# Nanobody substitutions against a protein tyrosine phosphatase

Target, a protein tyrosine phosphatase: MKRICFVCLGNICRSPMAEFVMKKLDTKHQLEVESRATSNWEHGNPIHKGTRAIFDKYAIPYDSKKRSQMITTKDLEDFDVIIGMDEQNVRDLLDLSAGHFDDKIALFREGGVPDPWYTGDFEETYTLVKTGCLDWLNKLGS

Starting nanobody (both chains are numbered sequentially): DVQLQESGGGLVQAGGSLRLSCAASGSISSIIVYGWWRQAPGKEREFVARIFFSGSTLLADSVKGRFTISIDSAENTLALQMNRLKPEDTAVYYCFALKYLFYWGQGTQVTVSS

A model of the two together, with the target as the first chain:
């Protein structure tokens, strides 16, 4: 079973969306899916209301007790694949890795996923996240 | 997708120099970072160096001060200048590129004789 971790700046918008969308898409339960932040700005905060609205609208089960937590060096060691939601997330992950775990780090999709905390467009985020999770599920299942 | 081809490996005496090259082709316009890993016989792969497209670099402690990584964006080539080579640098050297996935070259052998 592969252990994957989605990572964004705050772990309240994009990476929790990817986590629970992927869990829904993974109908054979082949993956262990989690998410983390590159910063402690939202540490301990719940999933953003905009992301929760997407989960409700599209009937995506999620853990309402999930809270933002920052990725650690131990996480880089323990996960098989660590996926940054945008290029800056990938740069921050590579910095934390200091080369040691670089080969586990990936970008979610070409061009990344814009941060809806700034754009306000959670529907577009969902479209990109769903498409990207389907692509990742195919890559990881092969 | 991305194809990577290393060249420049070979046999060199301790204290000598080699320059490795890695030619990148395919869909390369959005590559975030290039780099080098190496694997000595009977050992785990280890990080050697990486360079962001912006020019920011990181080198492993074991090669810092001896190796230099650079990129020619016009020629889409990555280079690793290896100076003051030691027998411990003997390994297969792999070029890598990160776009949204890691892409690897096939490797080039570097052998440093004492």
């Amino acid at each position: 079973m592969k252990r994957i971790c989605f990572v964004c700046l705050g772990n309240i918008c994009r990476s929790p969306m990817a986590e629970f969308v992927m869990k829904k898409l993974d109908t054979k339960h082949q993956l262990e899916v989690e998410s983390r932040a590159t910063s402690n700005w939202e540490h301990g905060n719940p999933i953003h209301k905009g992301t929760r609205a997407i989960f409700d609208k599209y009937a995506i089960p999620y853990d309402s007790k999930k809270r933002s937590q920052m990725i650690t060096t131990k996480d880089l060691e323990d996960f098989d694949v660590i996926i940054g939601m945008d290029e800056q997330n990938v740069r921050d992950l590579l910095d934390l890795s200091a080369g040691h775990f670089d080969d586990k780090i990936a970008l979610f999709r070409e061009g990344g996923v814009p941060d809806p905390w700034y754009t306000g467009d959670f529907e577009e985020t969902y479209t990109l996240v769903k498409t990207g999770c389907l692509d990742w599920l195919n890559k990881l299942g092969s | 997708d991305v194809q990577l081809q290393e060249s420049g490996g070979g046999l060199v005496q301790a204290g000598g120099s080699l320059r490795l090259s890695c030619a990148a082709s395919g869909s390369i316009s959005s590559i975030i970072v290039y780099g080098w890993w190496r694997q000595a016989p009977g050992k785990e792969r280890e990080f050697v160096a990486r360079i962001f497209f912006s020019g920011s670099t990181l080198l492993a402690d074991s090669v810092k001060g001896r190796f230099t990584i650079s990129i020619d964006s016009a020629e889409n080539t990555l280079a690793l200048q290896m100076n003051r080579l030691k027998p411990e640098d003997t390994a297969v050297y792999y070029c890598f590129a990160l776009k949204y996935l890691f892409y690897w070259g096939q490797g080039t052998q570097v052998t440093v004789s004492s």

All structures and binding effects here are computed, and none has been tested experimentally.

## Leu98Tyr

What does Leu98Tyr in the binder's CDR3 do to the starting design, the first reference?

Prediction: The variant is expected to be a much weaker binder and is discarded. Leucine lightly brushes target Val90, Leu94, Ile105 and Ala106. With tyrosine, no reliable complex emerges, perhaps because a bulky ring with a polar tip fits poorly against this nonpolar patch.

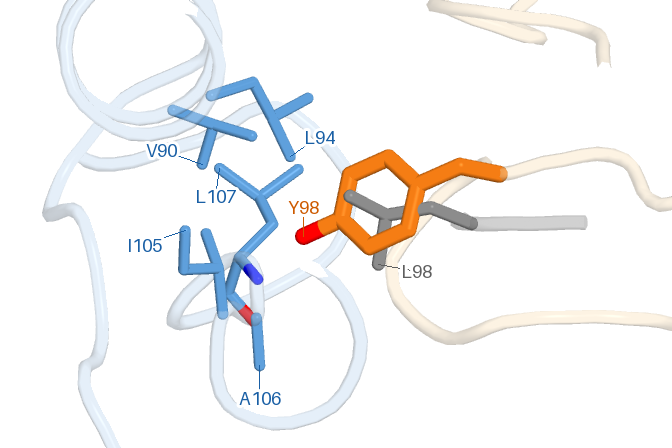
Leu98Tyr near target Val90, Leu94 and Ile105, with the old side chain gray, the new one orange and target residues blue. Each close-up shows one of several predicted models, with close polar atoms joined by dashes; the text goes by what most predictions agree on, which may be fewer bonds.

## Tyr100Gln

How does Tyr100Gln in CDR3 affect binding?

Prediction: A stronger binder is expected, and it becomes the reference. Both residues rest against target Leu107 and form a backbone-to-backbone hydrogen bond with it. Glutamine adds hydrogen bonds to the backbone of Leu107 and Phe108. These probably outweigh the lost contact between binder Trp104 and target Asp103.

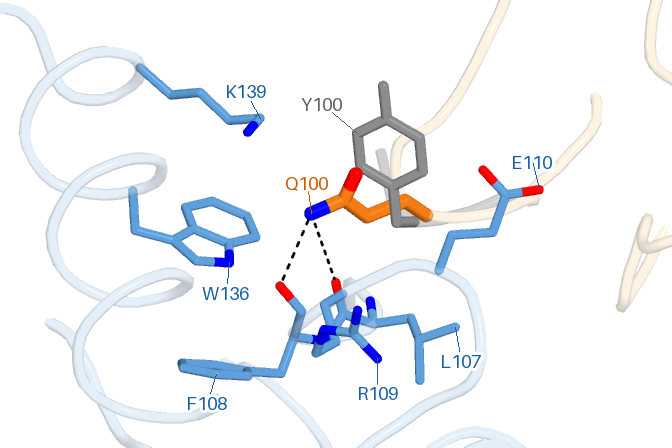
Tyr100Gln beside target Leu107 and Phe108.

## Ser54Leu

Does Ser54Leu in CDR2 make a difference?

Prediction: Binding is expected to stay about the same, so serine is retained. Neither side chain touches the target consistently, which suggests that the added hydrophobic surface has nothing to bury against.

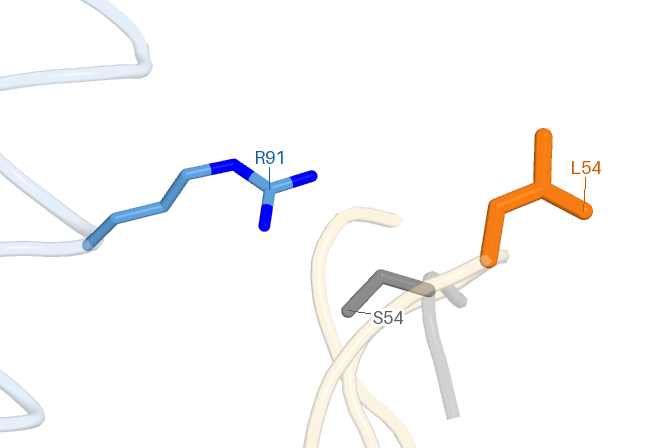
Ser54Leu shown with target Arg91.

## Gln100Lys

What follows from Gln100Lys in CDR3?

Prediction: This variant is expected to be a weaker binder, and glutamine stays. Lysine preserves the backbone pairing with target Leu107 and reaches Trp136, but gives up glutamine's other hydrogen bonds and its packing against Leu107. Its positive charge also approaches target Lys139, which may add repulsion.

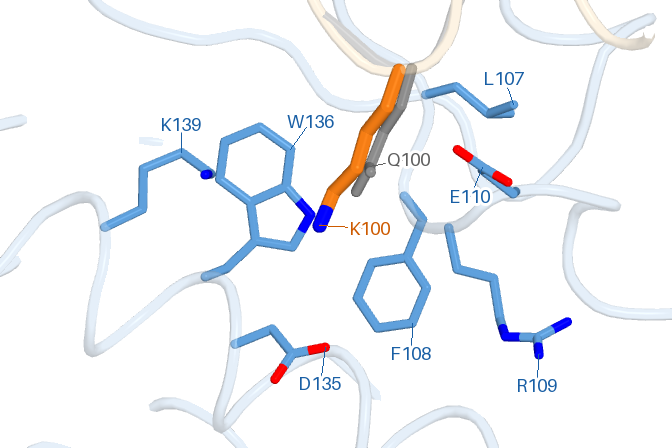
Gln100Lys with target Leu107, Trp136 and Lys139.

## Ser56Lys

What is the effect of Ser56Lys in CDR2?

Prediction: The substitution is expected to give a stronger binder and joins Gln100 in the reference. Serine has no lasting target contact, whereas the longer, positively charged lysine forms a salt bridge with target Asp95, the likely source of the gain.

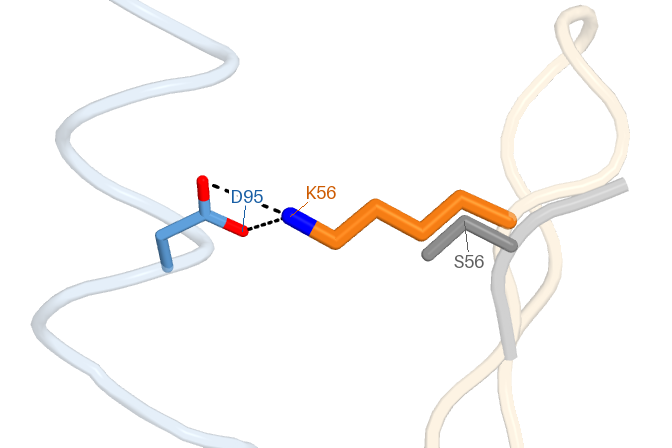
Ser56Lys beside target Asp95.

## Leu58Tyr

How does the binder respond to Leu58Tyr in CDR2?

Prediction: A much weaker binder is expected, so the reference stands. Like leucine, tyrosine lies against target Ala98, and it also hydrogen bonds to that residue's backbone. These contacts do not explain the loss, and they show that an extra hydrogen bond is no guarantee of improvement.

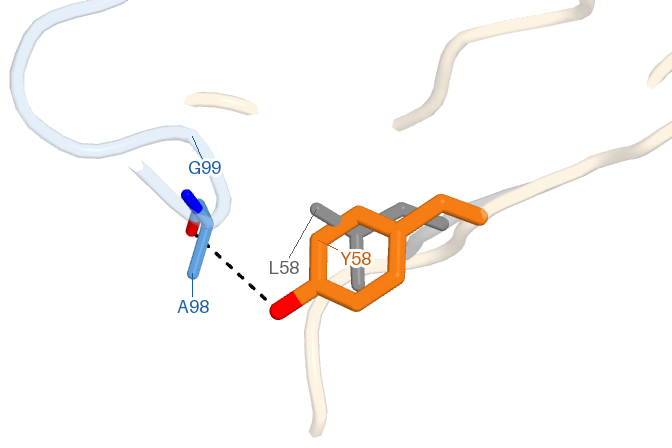
Leu58Tyr near target Ala98 and Gly99.

## Gln100Phe

What happens with Gln100Phe in CDR3?

Prediction: The variant is expected to bind much more weakly and is dropped. Phenylalanine keeps the backbone pairing and packing with target Leu107, and also touches Glu110. Its ring cannot reproduce glutamine's hydrogen bonds to the Leu107 and Phe108 backbone, and nonpolar contact seems a poor replacement.

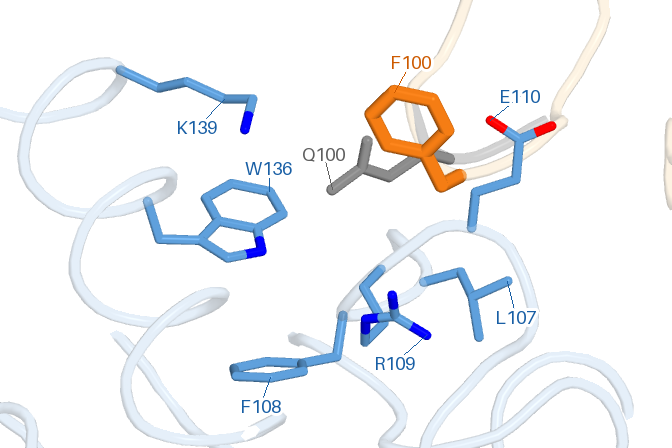
Gln100Phe with target Leu107, Phe108 and Glu110.

## Leu58Tyr, Leu98Asp and Leu101Arg

How does Leu58Tyr in CDR2 fare alongside Leu98Asp and Leu101Arg in CDR3?

Prediction: The combination is expected to be a much weaker binder and is rejected. No dependable binding geometry is found. In the reference, these leucines meet target Ala98, the patch around Leu94, and Trp136 with Lys139, respectively. Charges may be unwelcome at the latter two sites, but Leu58Tyr is already unfavorable alone, so their share is unknown.

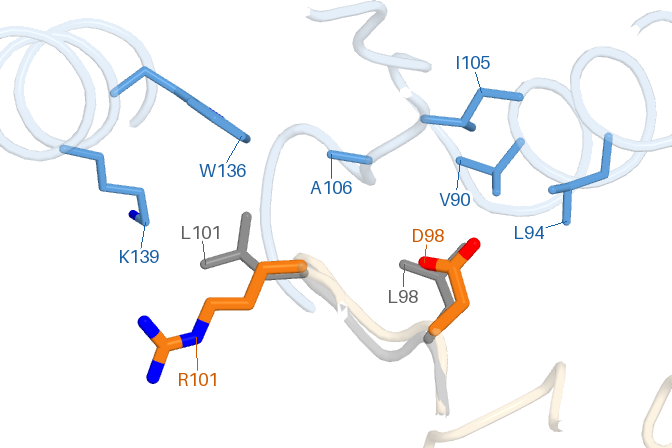
Leu98Asp and Leu101Arg overlaid on the reference pose, near target Leu94, Ile105, Trp136 and Lys139.

## Leu58Thr

What does Leu58Thr in CDR2 change?

Prediction: Expect a weaker binder, leaving leucine in place. Threonine loses the contact with target Ala98 and only grazes Asp95, plausibly because it is shorter. Elsewhere, binder Ser30 gains a hydrogen bond to target Glu110, while binder Gln100 stops packing against target Leu107.

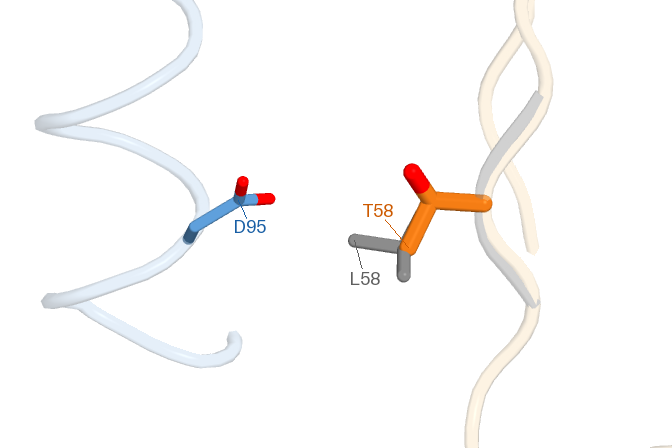
Leu58Thr near target Asp95, with the reference overlaid on the variant's pose.

## Leu58Val

And what of Leu58Val at the same position?

Prediction: This one is expected to be a much weaker binder and is also set aside. Valine is nonpolar but makes no persistent target contact, suggesting that leucine's reach matters. Binder Val33 also loses target Leu94, and binder Gln100 trades packing against Leu107 for Trp136. The contacts do not clearly explain why valine fares worse than threonine.

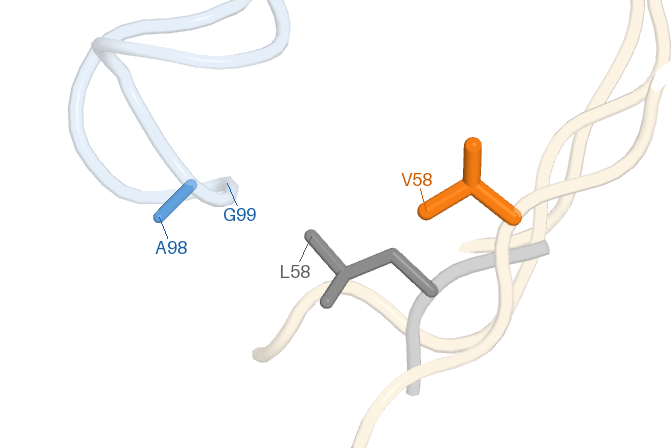
Leu58Val shown with target Ala98 and Gly99.

## Leu101Gln

How does Leu101Gln in CDR3 compare with the reference?

Prediction: Much weaker binding is expected, so Leu101 remains. Leucine nestles against target Trp136 and Lys139, while glutamine just skims Lys139. The aromatic ring and lysine's hydrocarbon stem probably suit a nonpolar partner better than an amide.

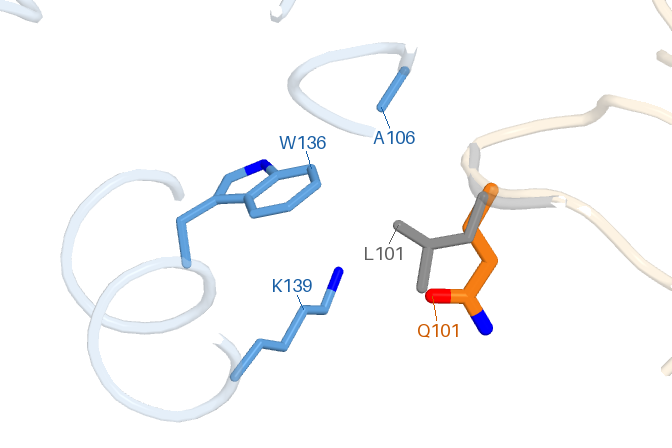
Leu101Gln beside target Trp136 and Lys139.

## Ser30Leu, Val33Asp and Gln100Asn

What results from Ser30Leu and Val33Asp in CDR1, plus Gln100Asn in CDR3?

Prediction: The variant is expected to be a much weaker binder and is not kept. The nanobody docks differently. Its residue 30 moves from the edge of target Glu87 to Val81, Lys104 and Ala106, and residue 33 leaves Leu94 to graze Glu110. Binder Asn100 abandons Leu107 and Phe108, touching Leu94 and Ile105 and hydrogen bonding to the Asp102 and Ile105 backbone. No single substitution can be blamed for the rearrangement.

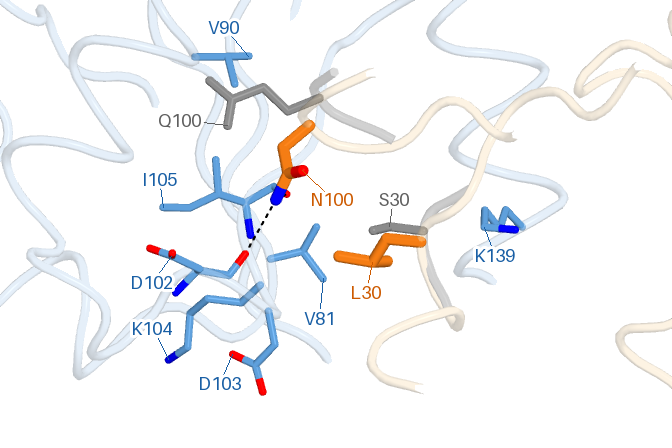
Gln100Asn and Ser30Leu near target Val81, Asp102, Lys104 and Ile105, with the reference overlaid on the variant's pose.

## Phe52Tyr, Gln100Arg and Phe102Arg

What does Phe52Tyr in CDR2 do together with Gln100Arg and Phe102Arg in CDR3?

Prediction: A binder of similar strength is expected, and the reference is unchanged. Binder Tyr52 keeps target Leu94, loses Arg91 and hydrogen bonds to Asp95. Binder Arg100 retains the Leu107 pairing and Phe108 hydrogen bond, and forms a salt bridge with Asp135, though close to the like-charged Lys139.

Binder Phe102 lies against target Asp102 and Asp103; arginine instead runs along Asp103, Lys104 and Ile105, hydrogen bonding to the backbone of the first two. Binder Trp37, Arg50 and Phe96 now press against target Asp102, but salt bridges from binder Arg45 to Asp103 and Lys56 to Asp95 disappear. Gains and losses may cancel.

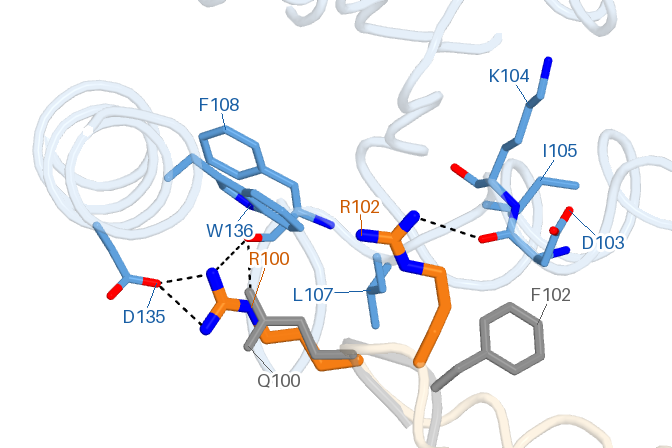
Gln100Arg and Phe102Arg with target Asp103, Lys104, Leu107 and Asp135.

## Ser29Phe, Phe52Tyr and Phe102Arg

What if Phe52Tyr and Phe102Arg instead accompany Ser29Phe in CDR1?

Prediction: Again, little change in binding is expected, and none is adopted. Binder residue 29 has no regular target contact in either form. Tyr52 adds its hydrogen bond to target Asp95, this time keeping Arg91, and Arg102 repeats its contacts. Possibly offsetting these, binder Ile32 loses target Glu87, and binder Gln100 loses its side-chain hydrogen bond to Leu107.

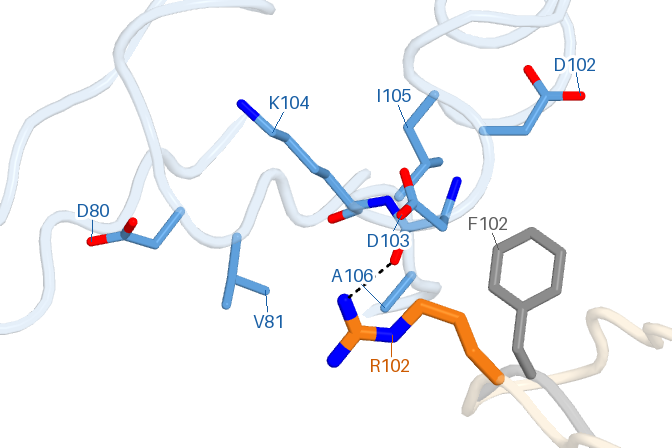
Phe102Arg beside target Asp103, Lys104 and Ile105.

## Gln100Gly

What is the consequence of Gln100Gly in CDR3?

Prediction: It is expected to produce a much weaker binder, so Gln100 is kept. Only the backbone pairing with target Leu107 survives. Losing the side chain's packing and hydrogen bonds probably accounts for the decline, and glycine may also loosen the loop.

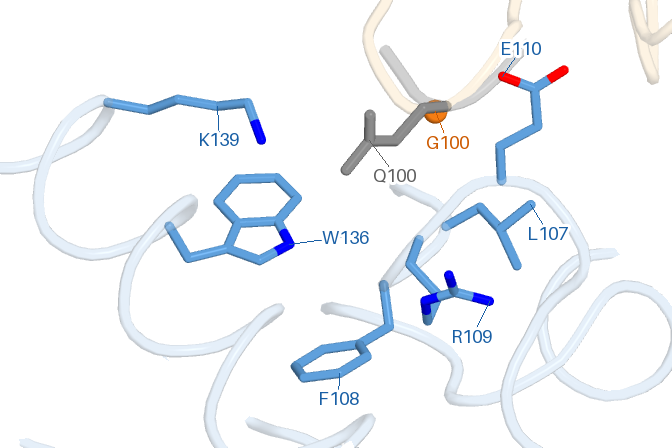
Gln100Gly with target Leu107 and Phe108.

## Val33Ala, Phe52Arg and Phe53Asn

How do Val33Ala in CDR1 and Phe52Arg and Phe53Asn in CDR2 act together?

Prediction: The variant is expected to be a stronger binder and becomes the reference. Binder Arg52 exchanges packing against target Arg91 and Leu94 for a hydrogen bond to the Arg91 backbone and a salt bridge with Asp95. Binder Asn53 hydrogen bonds to Glu87, where phenylalanine had no stable partner.

The smaller Ala33 retreats from target Leu94, which binder Leu98 now meets more fully. Binder Trp37 and Arg50 gain packing against target His100 and Asp102, respectively. A better polar match to the acidic helix is a plausible explanation, but no substitution is tested alone.

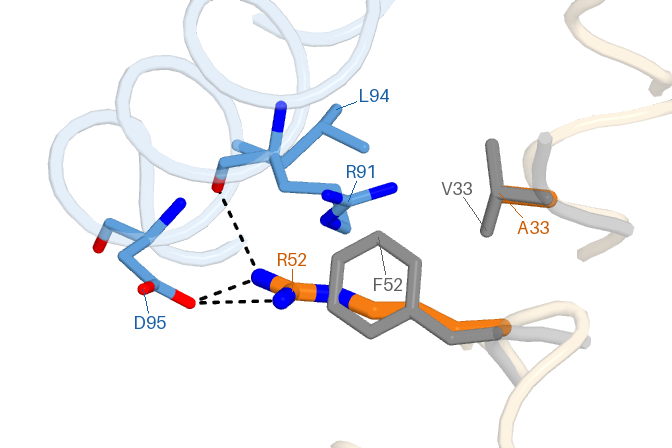
Phe52Arg and Val33Ala near target Arg91, Leu94 and Asp95.

## Leu58Phe, Gln100Glu and Leu101Ile

What comes of Leu58Phe in CDR2 with Gln100Glu and Leu101Ile in CDR3?

Prediction: A much weaker binder is expected, and the reference holds. The complex cannot be modeled with confidence. The replaced residues engage target Ala98, Leu107 through Arg109, and Trp136 with Lys139, respectively. Glutamate lacks glutamine's hydrogen-bond donor, and the other substitutions alter shape, but their effects cannot be separated.

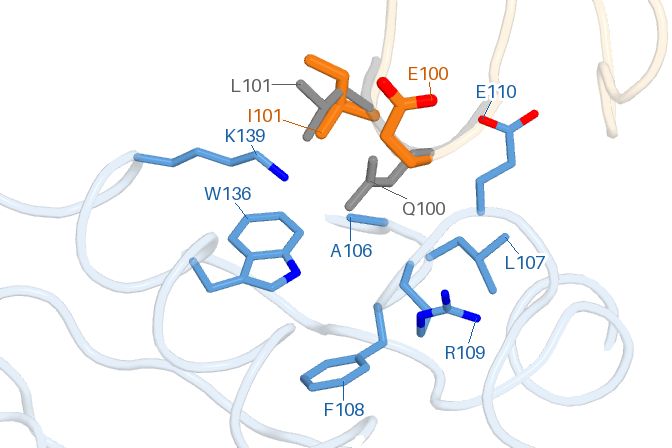
Gln100Glu and Leu101Ile with target Leu107, Phe108, Trp136 and Lys139.

## What the predictions favor

The best design carries Val33Ala, Phe52Arg, Phe53Asn, Ser56Lys and Tyr100Gln. It has a confidently modeled interface and is expected to be a much stronger binder than the start.

Final sequence: DVQLQESGGGLVQAGGSLRLSCAASGSISSIIAYGWWRQAPGKEREFVARIRNSGKTLLADSVKGRFTISIDSAENTLALQMNRLKPEDTAVYYCFALKQLFYWGQGTQVTVSS

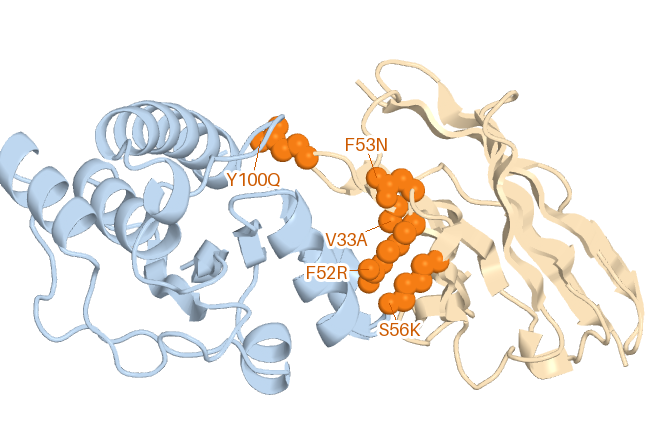
The final complex, with the target pale blue, the binder pale orange and side chains that differ from the start as orange spheres.

In CDR3, the predictions favor glutamine at binder position 100, hydrogen bonded to the backbone of target Leu107 and Phe108. They favor leucine at binder positions 98, 101 and 58, against target Leu94 and Ile105, Trp136 and Lys139, and Ala98, respectively.

The target's acidic residues appear to suit positive or polar partners: Lys56 and Arg52 for Asp95, and Asn53 for Glu87, although only Lys56 is supported in isolation. Binder Arg50 and Lys99 form salt bridges with target Asp102 and Glu110, while Ile32, Trp37, Phe47 and Phe102 supply packing.

The predictions argue against tyrosine at 58 or 98, shorter side chains at 58, glutamine at 101, and glycine, lysine or aromatic residues at 100. Added hydrophobic bulk that never reaches the target, as at 54, offers no expected benefit.